The target is a PRD domain-containing protein from Lactobacillus gigeriorum.

Target sequence: MVLLLSKNAKDLLEKIHDSSLYLKVISFVQGLIDKNQLEPTEIQEKVLVNHLIEMVGRAKNGTALEEVDPVIFSNVSNSSLELADKVVKYIEKNIGKLSESEKYVLSIHFENMIIN

Starting nanobody, numbered sequentially along the chain: QVQLQESGGGLVQPGGSLRLSCAASGSISYIISRGWYRQDPGKGRELVALIYLIGRPYYAGSVKGRFTISRDNAKNTVYLEMSSLKPEDTAVYYCNALAYPPGLSIGGFWGQGTQVTVSS

A model of the two together, with the target as the first chain:
């Protein structure tokens, strides 16, 4: 089932001059979701899209996400971390550097989809 | 400026029960996770129980079957119901929220901690 991350992004991106990089990242993440047969709920998609847009913005502007205590991620599965790492690597290759905390925070979104 | 306030700690006999509460205040767009963590003197914090945006809770193996995390969205509060308490449950218990304040990037927010002591 194809989930509509790009649909959830449409309203948020209408204010952005040149949304092409945002859409590329959203499409990449949609591909990961489909390939791994994840089934996010509508609210999980909305929150993830909001996070991805901010994440791309930070990469473009060179701003860093605040450090978060690593213990918060102690239960996150290796699968969720690997998915998040793929997204971070994609953004870093195509847009700009991200702080290490980006991988861990993003992994919570994937972990929540897995334990649906 | 999300603020978390724990309450409900105290001294209890082995086999006893306690209910911890964690009220969240401040402006919040989304809360991604709420959790309880504990810390022994001289050691790091460890996960006890966790609720994500959706789905069933996660529990550390040492407390599974004895502790229950729950939430009351109307009161913006999470609870930890602890039963069959053992001396090794003695710790400072902290609540945490991973959340998006309006207009800010995601952040991790901690309460001040509440002492739980299990002793005769």
């Amino acid at each position: 089932m194809v989930l509509l991350l790009s649909k959830n992004a449409k309203d948020l991106l209408e204010k952005i001059h040149d949304s092409s990089l945002y859409l590329k990242v959203i499409s990449f993440v949609q591909g990961l979701i489909d390939k791994n047969q994840l089934e996010p709920t509508e609210i999980q998609e909305k929150v993830l899209v909001n996070h991805l847009i901010e994440m791309v913005g930070r990469a473009k502007n060179g701003t860093a996400l605040e450090e978060v205590d690593p213990v918060i991620f102690s239960n996150v599965s290796n699968s969720s971390l690997e998915l998040a790492d793929k997204v971070v690597k994609y953004i870093e290759k195509n847009i700009g550097k991200l702080s290490e905390s980006e991988k861990y925070v993003l992994s919570i979104h994937f972990e929540n989809m897995i334990i649906n | 400026q999300v603020q978390l306030q724990e309450s409900g700690g105290g001294l209890v006999q082995p086999g006893g029960s306690l209910r911890l509460s964690c009220a969240a205040s401040g402006s919040i767009s989304y809360i991604i996770s709420r959790g309880w963590y504990r810390q022994d003197p001289g050691k790091g914090r460890e996960l006890v129980a966790l609720i994500y945006l959706i789905g069933r809770p996660y529990y550390a193996g040492s407390v599974k079957g004895r502790f229950t995390i729950s939430r009351d969205n109307a009161k913006n509060t999470v609870y930890l119901e602890m039963s069959s308490l053992k001396p090794e449950d003695t710790a400072v218990y902290y609540c945490n929220a991973l959340a998006y304040p309006p207009g800010l990037s995601i952040g991790g927010f901690w309460g001040q901690g509440t002492q739980v002591t299990v002793s005769s």

All structures and effects on binding come from computed models of the complex, not from measurement.

## Trial 1: Positions 30, 50 and 53

The binder changes are Tyr30→Phe + Leu50→Phe + Leu53→Ile. Tyr30 in CDR1 touches target Val47; in CDR2, Leu50 grazes target Asn75 and Leu53 meets target Gln44 and Val47. The variant ranks far worse than the starting parent sequence. No reliable pose emerges, so contacts cannot explain why.

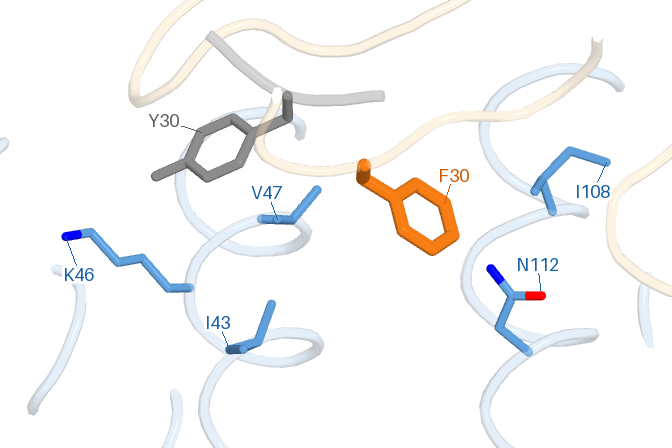
Tyr30→Phe near target Ile43, Val47 and Asn112, with the old side chain gray, the new one orange and target residues blue. Only one of the repeated predictions is pictured each time, with dashes for its possible hydrogen bonds; the text goes by what most predictions agree on, which may be fewer bonds.

## Trial 2: Positions 52 and 53

Tyr52→His + Leu53→Asp alters CDR2, where Tyr52 hydrogen-bonds to target Asn75 and lies against Ile108, Glu111, Asn112 and Ile115. Binding is predicted to weaken greatly. Histidine keeps only target Asn112 and Ile115, and aspartate finds no lasting partner. Lost nonpolar packing is a likely cause.

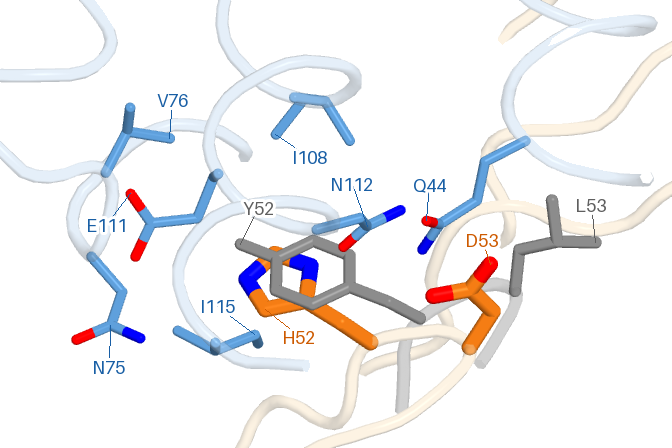
Tyr52→His + Leu53→Asp near target Gln44, Asn75 and Asn112.

## Trial 3: Positions 58 and 108

Tyr58→Thr + Gly108→Asn replaces a CDR2 ring resting on target Asn75 and a CDR3 glycine skimming target Val68. This pair ranks far worse. The binder cannot be placed confidently, leaving the cause open.

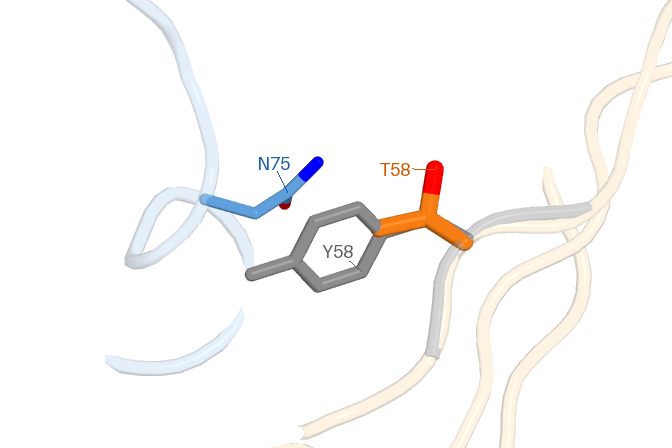
Tyr58→Thr beside target Asn75, overlaid on the earlier design's pose.

## Trial 4: Positions 32 and 34

Ile32→Leu + Arg34→Met alters CDR1, where Ile32 touches target Ile108 and His109 and Arg34 has no steady partner. The pair is predicted to stabilize the complex and enters the parent sequence. Leu32 keeps the same neighbors and Met34 makes no lasting contact, so the gain has no evident explanation.

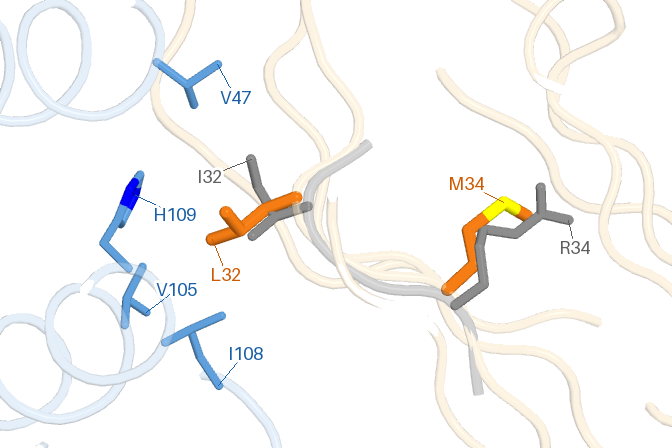
Ile32→Leu + Arg34→Met near target Ile108 and His109.

## Trial 5: Positions 29, 53 and 54

Next comes Ser29→Phe + Leu53→Gly + Ile54→Asn. Ser29 in CDR1 is unengaged, Leu53 covers target Ile43, Gln44 and Val47, and Ile54 touches target Thr41 and Ile43 while its backbone bonds to Asn112. Predicted binding strengthens, and all three changes are carried forward.

Phe29 now lies against target Ile43, Lys46 and Val47. The Gly53 backbone hydrogen-bonds to target Asn112, as do binder Tyr30 and the Leu32 backbone, while Asn54 bonds to the target backbone at Asn112 and Ile114. Plausibly the new ring takes over nonpolar packing while a less bulky CDR2 settles against polar groups, though no change is tested alone.

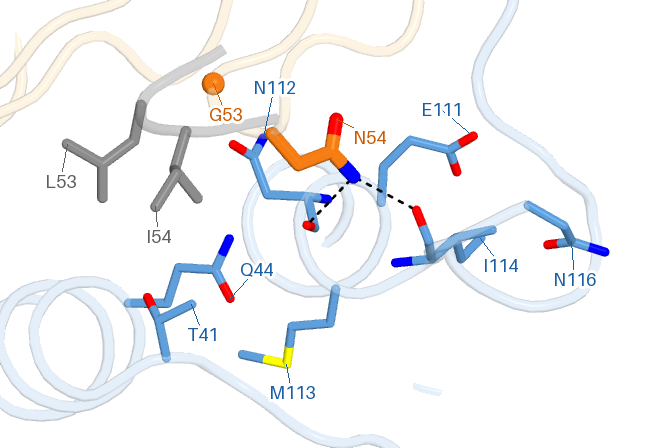
Leu53→Gly + Ile54→Asn near target Gln44, Asn112 and Ile114.

## Trial 6: Positions 32 and 100

Leu32→Phe + Tyr100→Trp enlarges two neighbors of target His109. Tyr100, in CDR3, hydrogen-bonds to it and to target His51. The variant ranks worse. Trp100 makes neither bond, and binder residues 30, 32 and 53 lose theirs to target Asn112. The larger rings may disturb hydrogen-bond geometry.

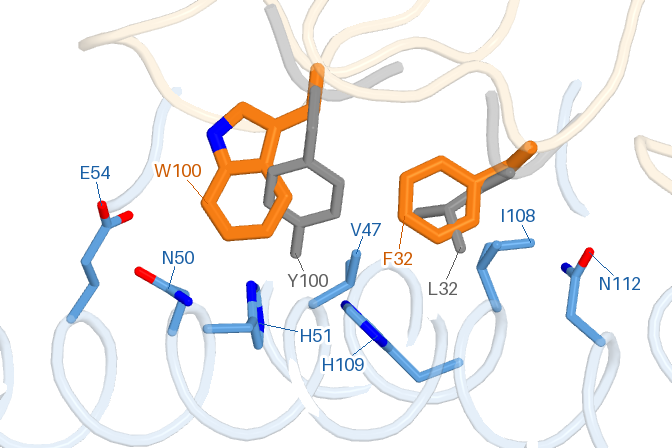
Leu32→Phe + Tyr100→Trp near target His51, His109 and Asn112.

## Trial 7: Positions 53 and 96

Gly53→Lys + Asn96→Val replaces the glycine bonded to target Asn112 and a CDR3 residue touching target Ile72. A large destabilization is predicted. Lys53 keeps the backbone bond, but Val96 disengages and the binder's framework Tyr37 leaves target Val71 and Ile72. Poorer coverage of that hydrophobic patch may contribute.

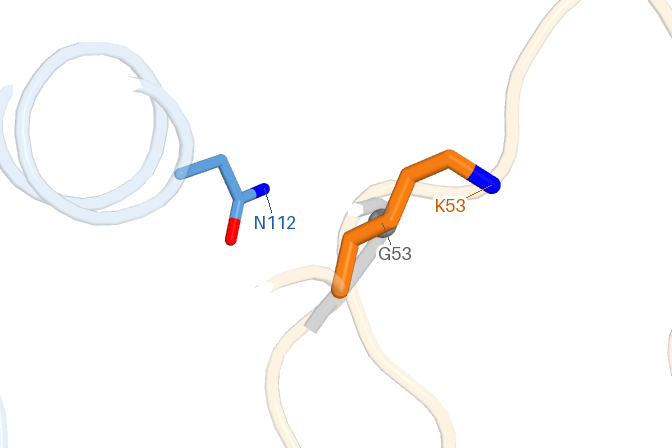
Gly53→Lys beside target Asn112.

## Trial 8: Positions 29, 56 and 58

Phe29→Ala + Arg56→Tyr + Tyr58→His alters the rings on target Ile43 and Asn75, plus a CDR2 arginine that forms a salt bridge with target Glu111 and bonds to its backbone. Binding is predicted to weaken. His58 still meets target Asn75, but Ala29 loses contact and Tyr56 only rests on target Ile115. Lost packing and charge pairing could both matter.

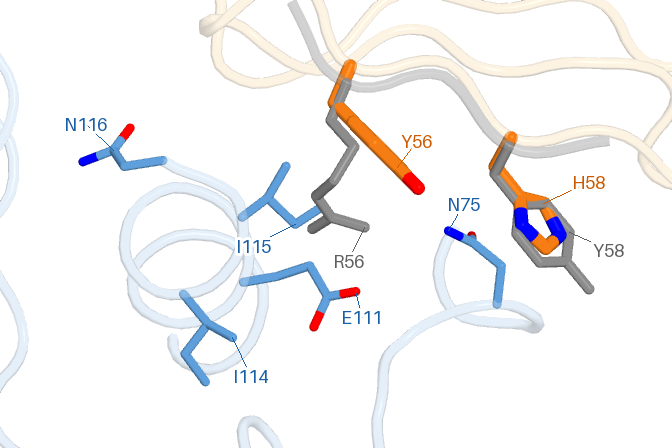
Arg56→Tyr + Tyr58→His near target Asn75, Glu111 and Ile115.

## Trial 9: Positions 30, 54 and 96

Tyr30→Lys + Asn54→His + Asn96→Met replaces hydrogen-bond partners of target Asn112 and a neighbor of target Ile72. The result ranks far worse. Met96 keeps its neighbor, but Lys30 touches only target Val47, His54 meets target Asn116, and binder Arg56 loses its salt bridge. The polar network appears to unravel.

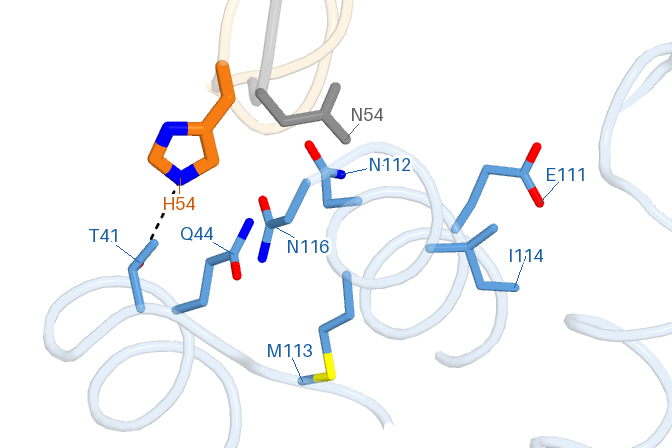
Asn54→His near target Glu111, Asn112 and Asn116.

## Trial 10: Positions 54 and 56

Asn54→Gly + Arg56→Lys swaps side chains bonded to the target backbone at Glu111, Asn112 and Ile114. It is predicted to destabilize the complex severely. Gly54 makes only glancing contact, and Lys56 rests on target Ile115 without a salt bridge. Positive charge alone seems a poor substitute for well-placed hydrogen-bond donors.

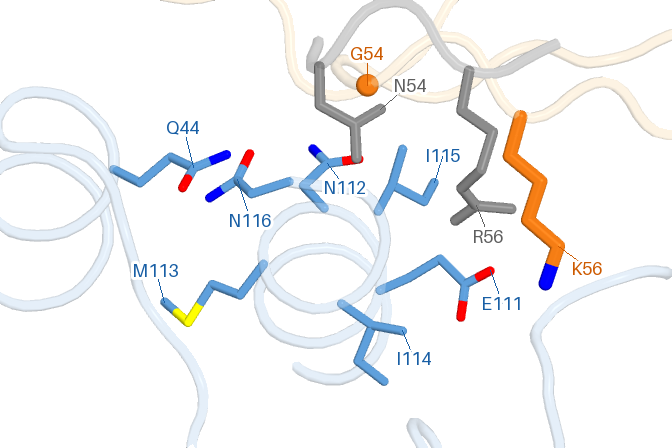
Asn54→Gly + Arg56→Lys near target Glu111, Asn112 and Ile115.

## Trial 11: Positions 29 and 58

Phe29→Leu + Tyr58→Gln removes the ring on target Ile43, Lys46 and Val47 and the one on Asn75. Predicted binding is essentially unchanged, and the parent sequence stays. Leu29 reaches only target Ile43, while Gln58 bonds to the backbone of target Asn75. Gains and losses may cancel.

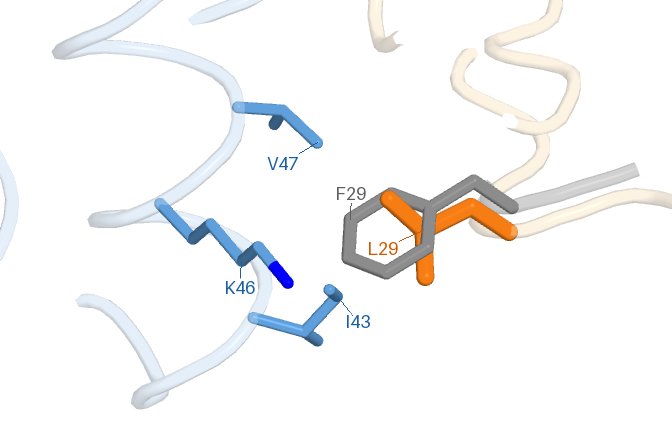
Phe29→Leu near target Ile43, Lys46 and Val47.

## Trial 12: Positions 52 and 54

Tyr52→Phe + Asn54→Phe puts nonpolar rings in place of residues bonded to target Asn75 and to the target backbone, respectively. This variant ranks far worse. Phe52 retains packing without the hydrogen bond, Phe54 has no stable contact, and binder Arg56 loses its salt bridge. Missing polar interactions are the probable cost.

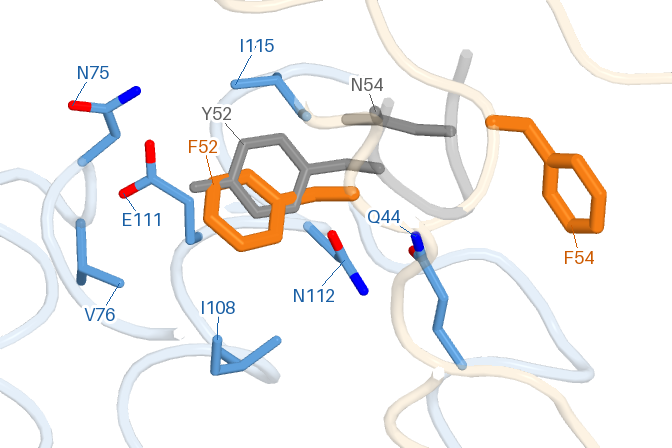
Tyr52→Phe + Asn54→Phe near target Asn75, Glu111 and Asn112.

## Trial 13: Positions 30, 50 and 52

Tyr30→Val + Leu50→Glu + Tyr52→Arg replaces residues touching, respectively, target Ile43, Val47 and Asn112; Asn75, lightly; and Asn75, Ile108 and Glu111. Much weaker binding is predicted. Arg52 pairs with target Glu111 but leaves Ile108, Val30 keeps only target Val47, and Glu50 stays marginal. The new salt bridge apparently cannot repay the lost packing and bonds to target Asn112.

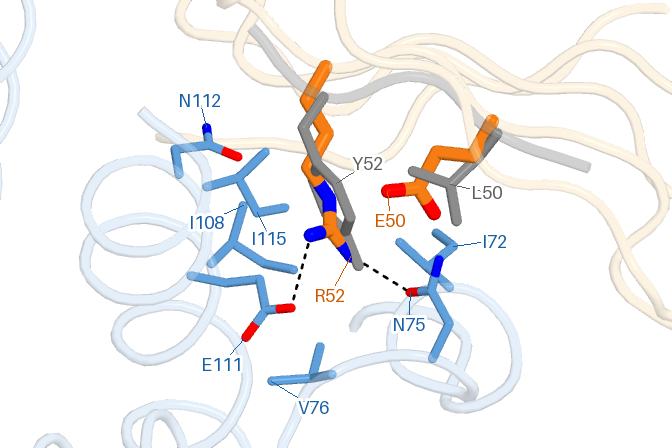
Leu50→Glu + Tyr52→Arg near target Ile72, Asn75 and Glu111.

## Trial 14: Positions 58 and 106

Tyr58→Thr + Ile106→Leu alters the ring on target Asn75 and a CDR3 contact with target Val105. The variant ranks better and becomes the parent sequence. Thr58 and the binder's Tyr59 backbone now hydrogen-bond to target Asn75 in place of binder Tyr52, while Leu106 only brushes target Val105. A small hydroxyl side chain may suit this polar loop. Trial 3 also includes Thr58, so its setback probably reflects Gly108→Asn or the earlier parent sequence.

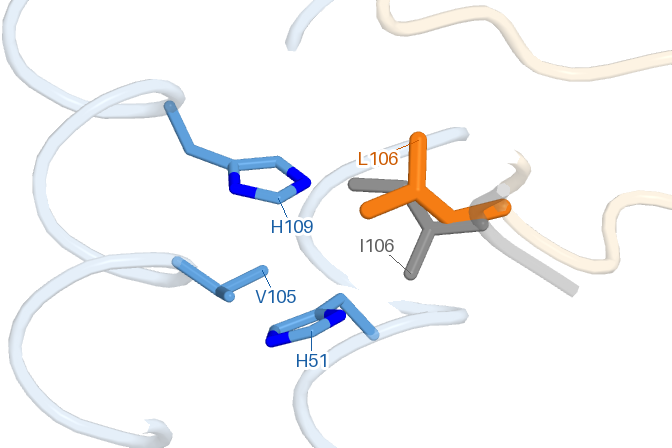
Ile106→Leu near target His51, Val105 and His109.

## Trial 15: Positions 56 and 98

Arg56→Gly + Leu98→Lys replaces the partner of target Glu111 and a CDR3 leucine against target Ile72 and Ile108. The pair is predicted to destabilize the complex sharply. The pose shifts, with Gly56 grazing target Asn75 and Lys98 disengaged. Both the lost salt bridge and a charge beside nonpolar residues are plausible causes.

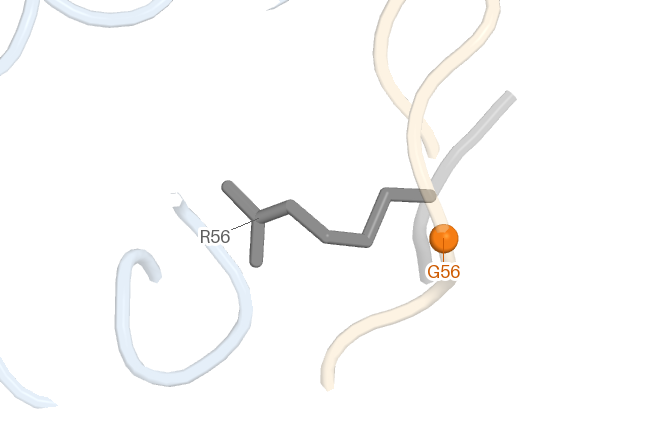
Arg56→Gly, with the old binder overlaid on the new pose.

## Trial 16: Positions 32 and 58

Leu32→Tyr + Thr58→Ser enlarges the residue on target Ile108 and His109 and trims the one bonded to target Asn75. It ranks far worse. No dependable pose results, so crowding at position 32, though consistent with trial 6, remains a guess.

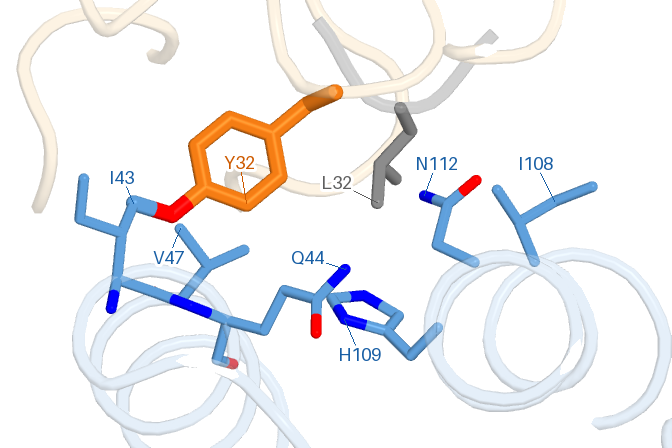
Leu32→Tyr near target Ile108, His109 and Asn112.

## Trial 17: Positions 53 and 96

Gly53→Ser + Asn96→Val revisits the contacts with target Asn112 and Ile72. Predicted binding weakens greatly. Both contacts persist, and Ser53 adds a bond to target Asn112 as binder Tyr30 loses its own, which hardly explains the drop. As in trial 7, either losing glycine or introducing valine could be responsible.

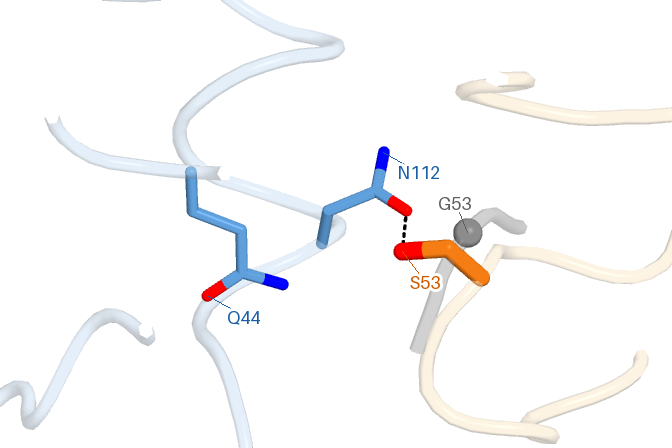
Gly53→Ser near target Gln44 and Asn112.

## Trial 18: Positions 52 and 56

Tyr52→Gly + Arg56→Lys replaces the ring on target Ile108 and Glu111 and the arginine spanning target Glu111, Ile114 and Asn116. The pair ranks far worse. Lys56 keeps only the salt bridge, Gly52 scarcely reaches the target, and binder Tyr30 and Asn54 lose bonds to target Asn112. Charge pairing seems insufficient without the surrounding packing and hydrogen bonds.

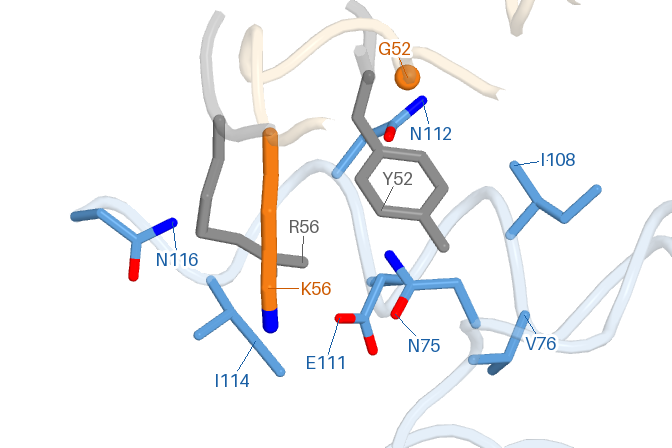
Tyr52→Gly + Arg56→Lys near target Ile108, Glu111 and Asn112.

## What this target wants

The best design combines the changes of trials 4, 5 and 14 and ranks far better than the start, with a confidently predicted interface.

Final sequence: QVQLQESGGGLVQPGGSLRLSCAASGSIFYILSMGWYRQDPGKGRELVALIYGNGRPTYAGSVKGRFTISRDNAKNTVYLEMSSLKPEDTAVYYCNALAYPPGLSLGGFWGQGTQVTVSS

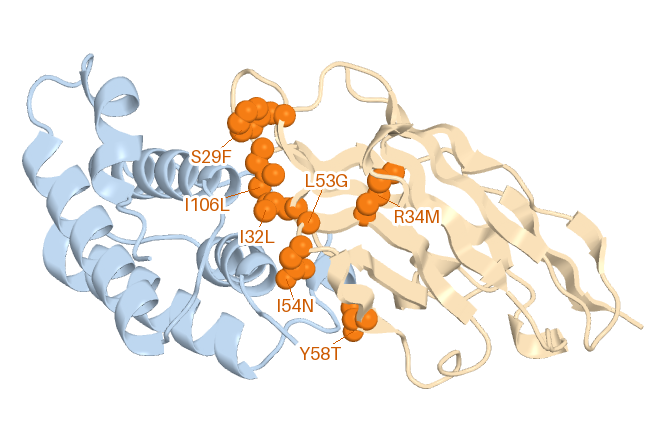
The final complex, with the target pale blue, the binder pale orange and side chains that differ from the start as orange spheres.

The predictions favor a hydrogen-bond network around target Glu111 and Asn112, supplied by binder Tyr30, Asn54, Arg56 and the backbones of Leu32 and Gly53. At target Asn75, they accommodate a polar residue at binder position 58, threonine in the best design.

They also favor nonpolar cover nearby: binder Phe29 and Tyr30 on target Ile43 and Val47; binder Leu32, Tyr52 and Leu98 on target Ile108; and framework Tyr37 and Trp110 on target Ile72. Binder Tyr100 offers target His109 both a ring and a hydrogen bond.

The models disfavor variants with aromatic residues at binder position 32, a charge at 98, or replacements for Tyr30, Tyr52, Gly53, Asn54, Arg56 or Asn96. Because every change comes in combination, these preferences for single positions remain inferences.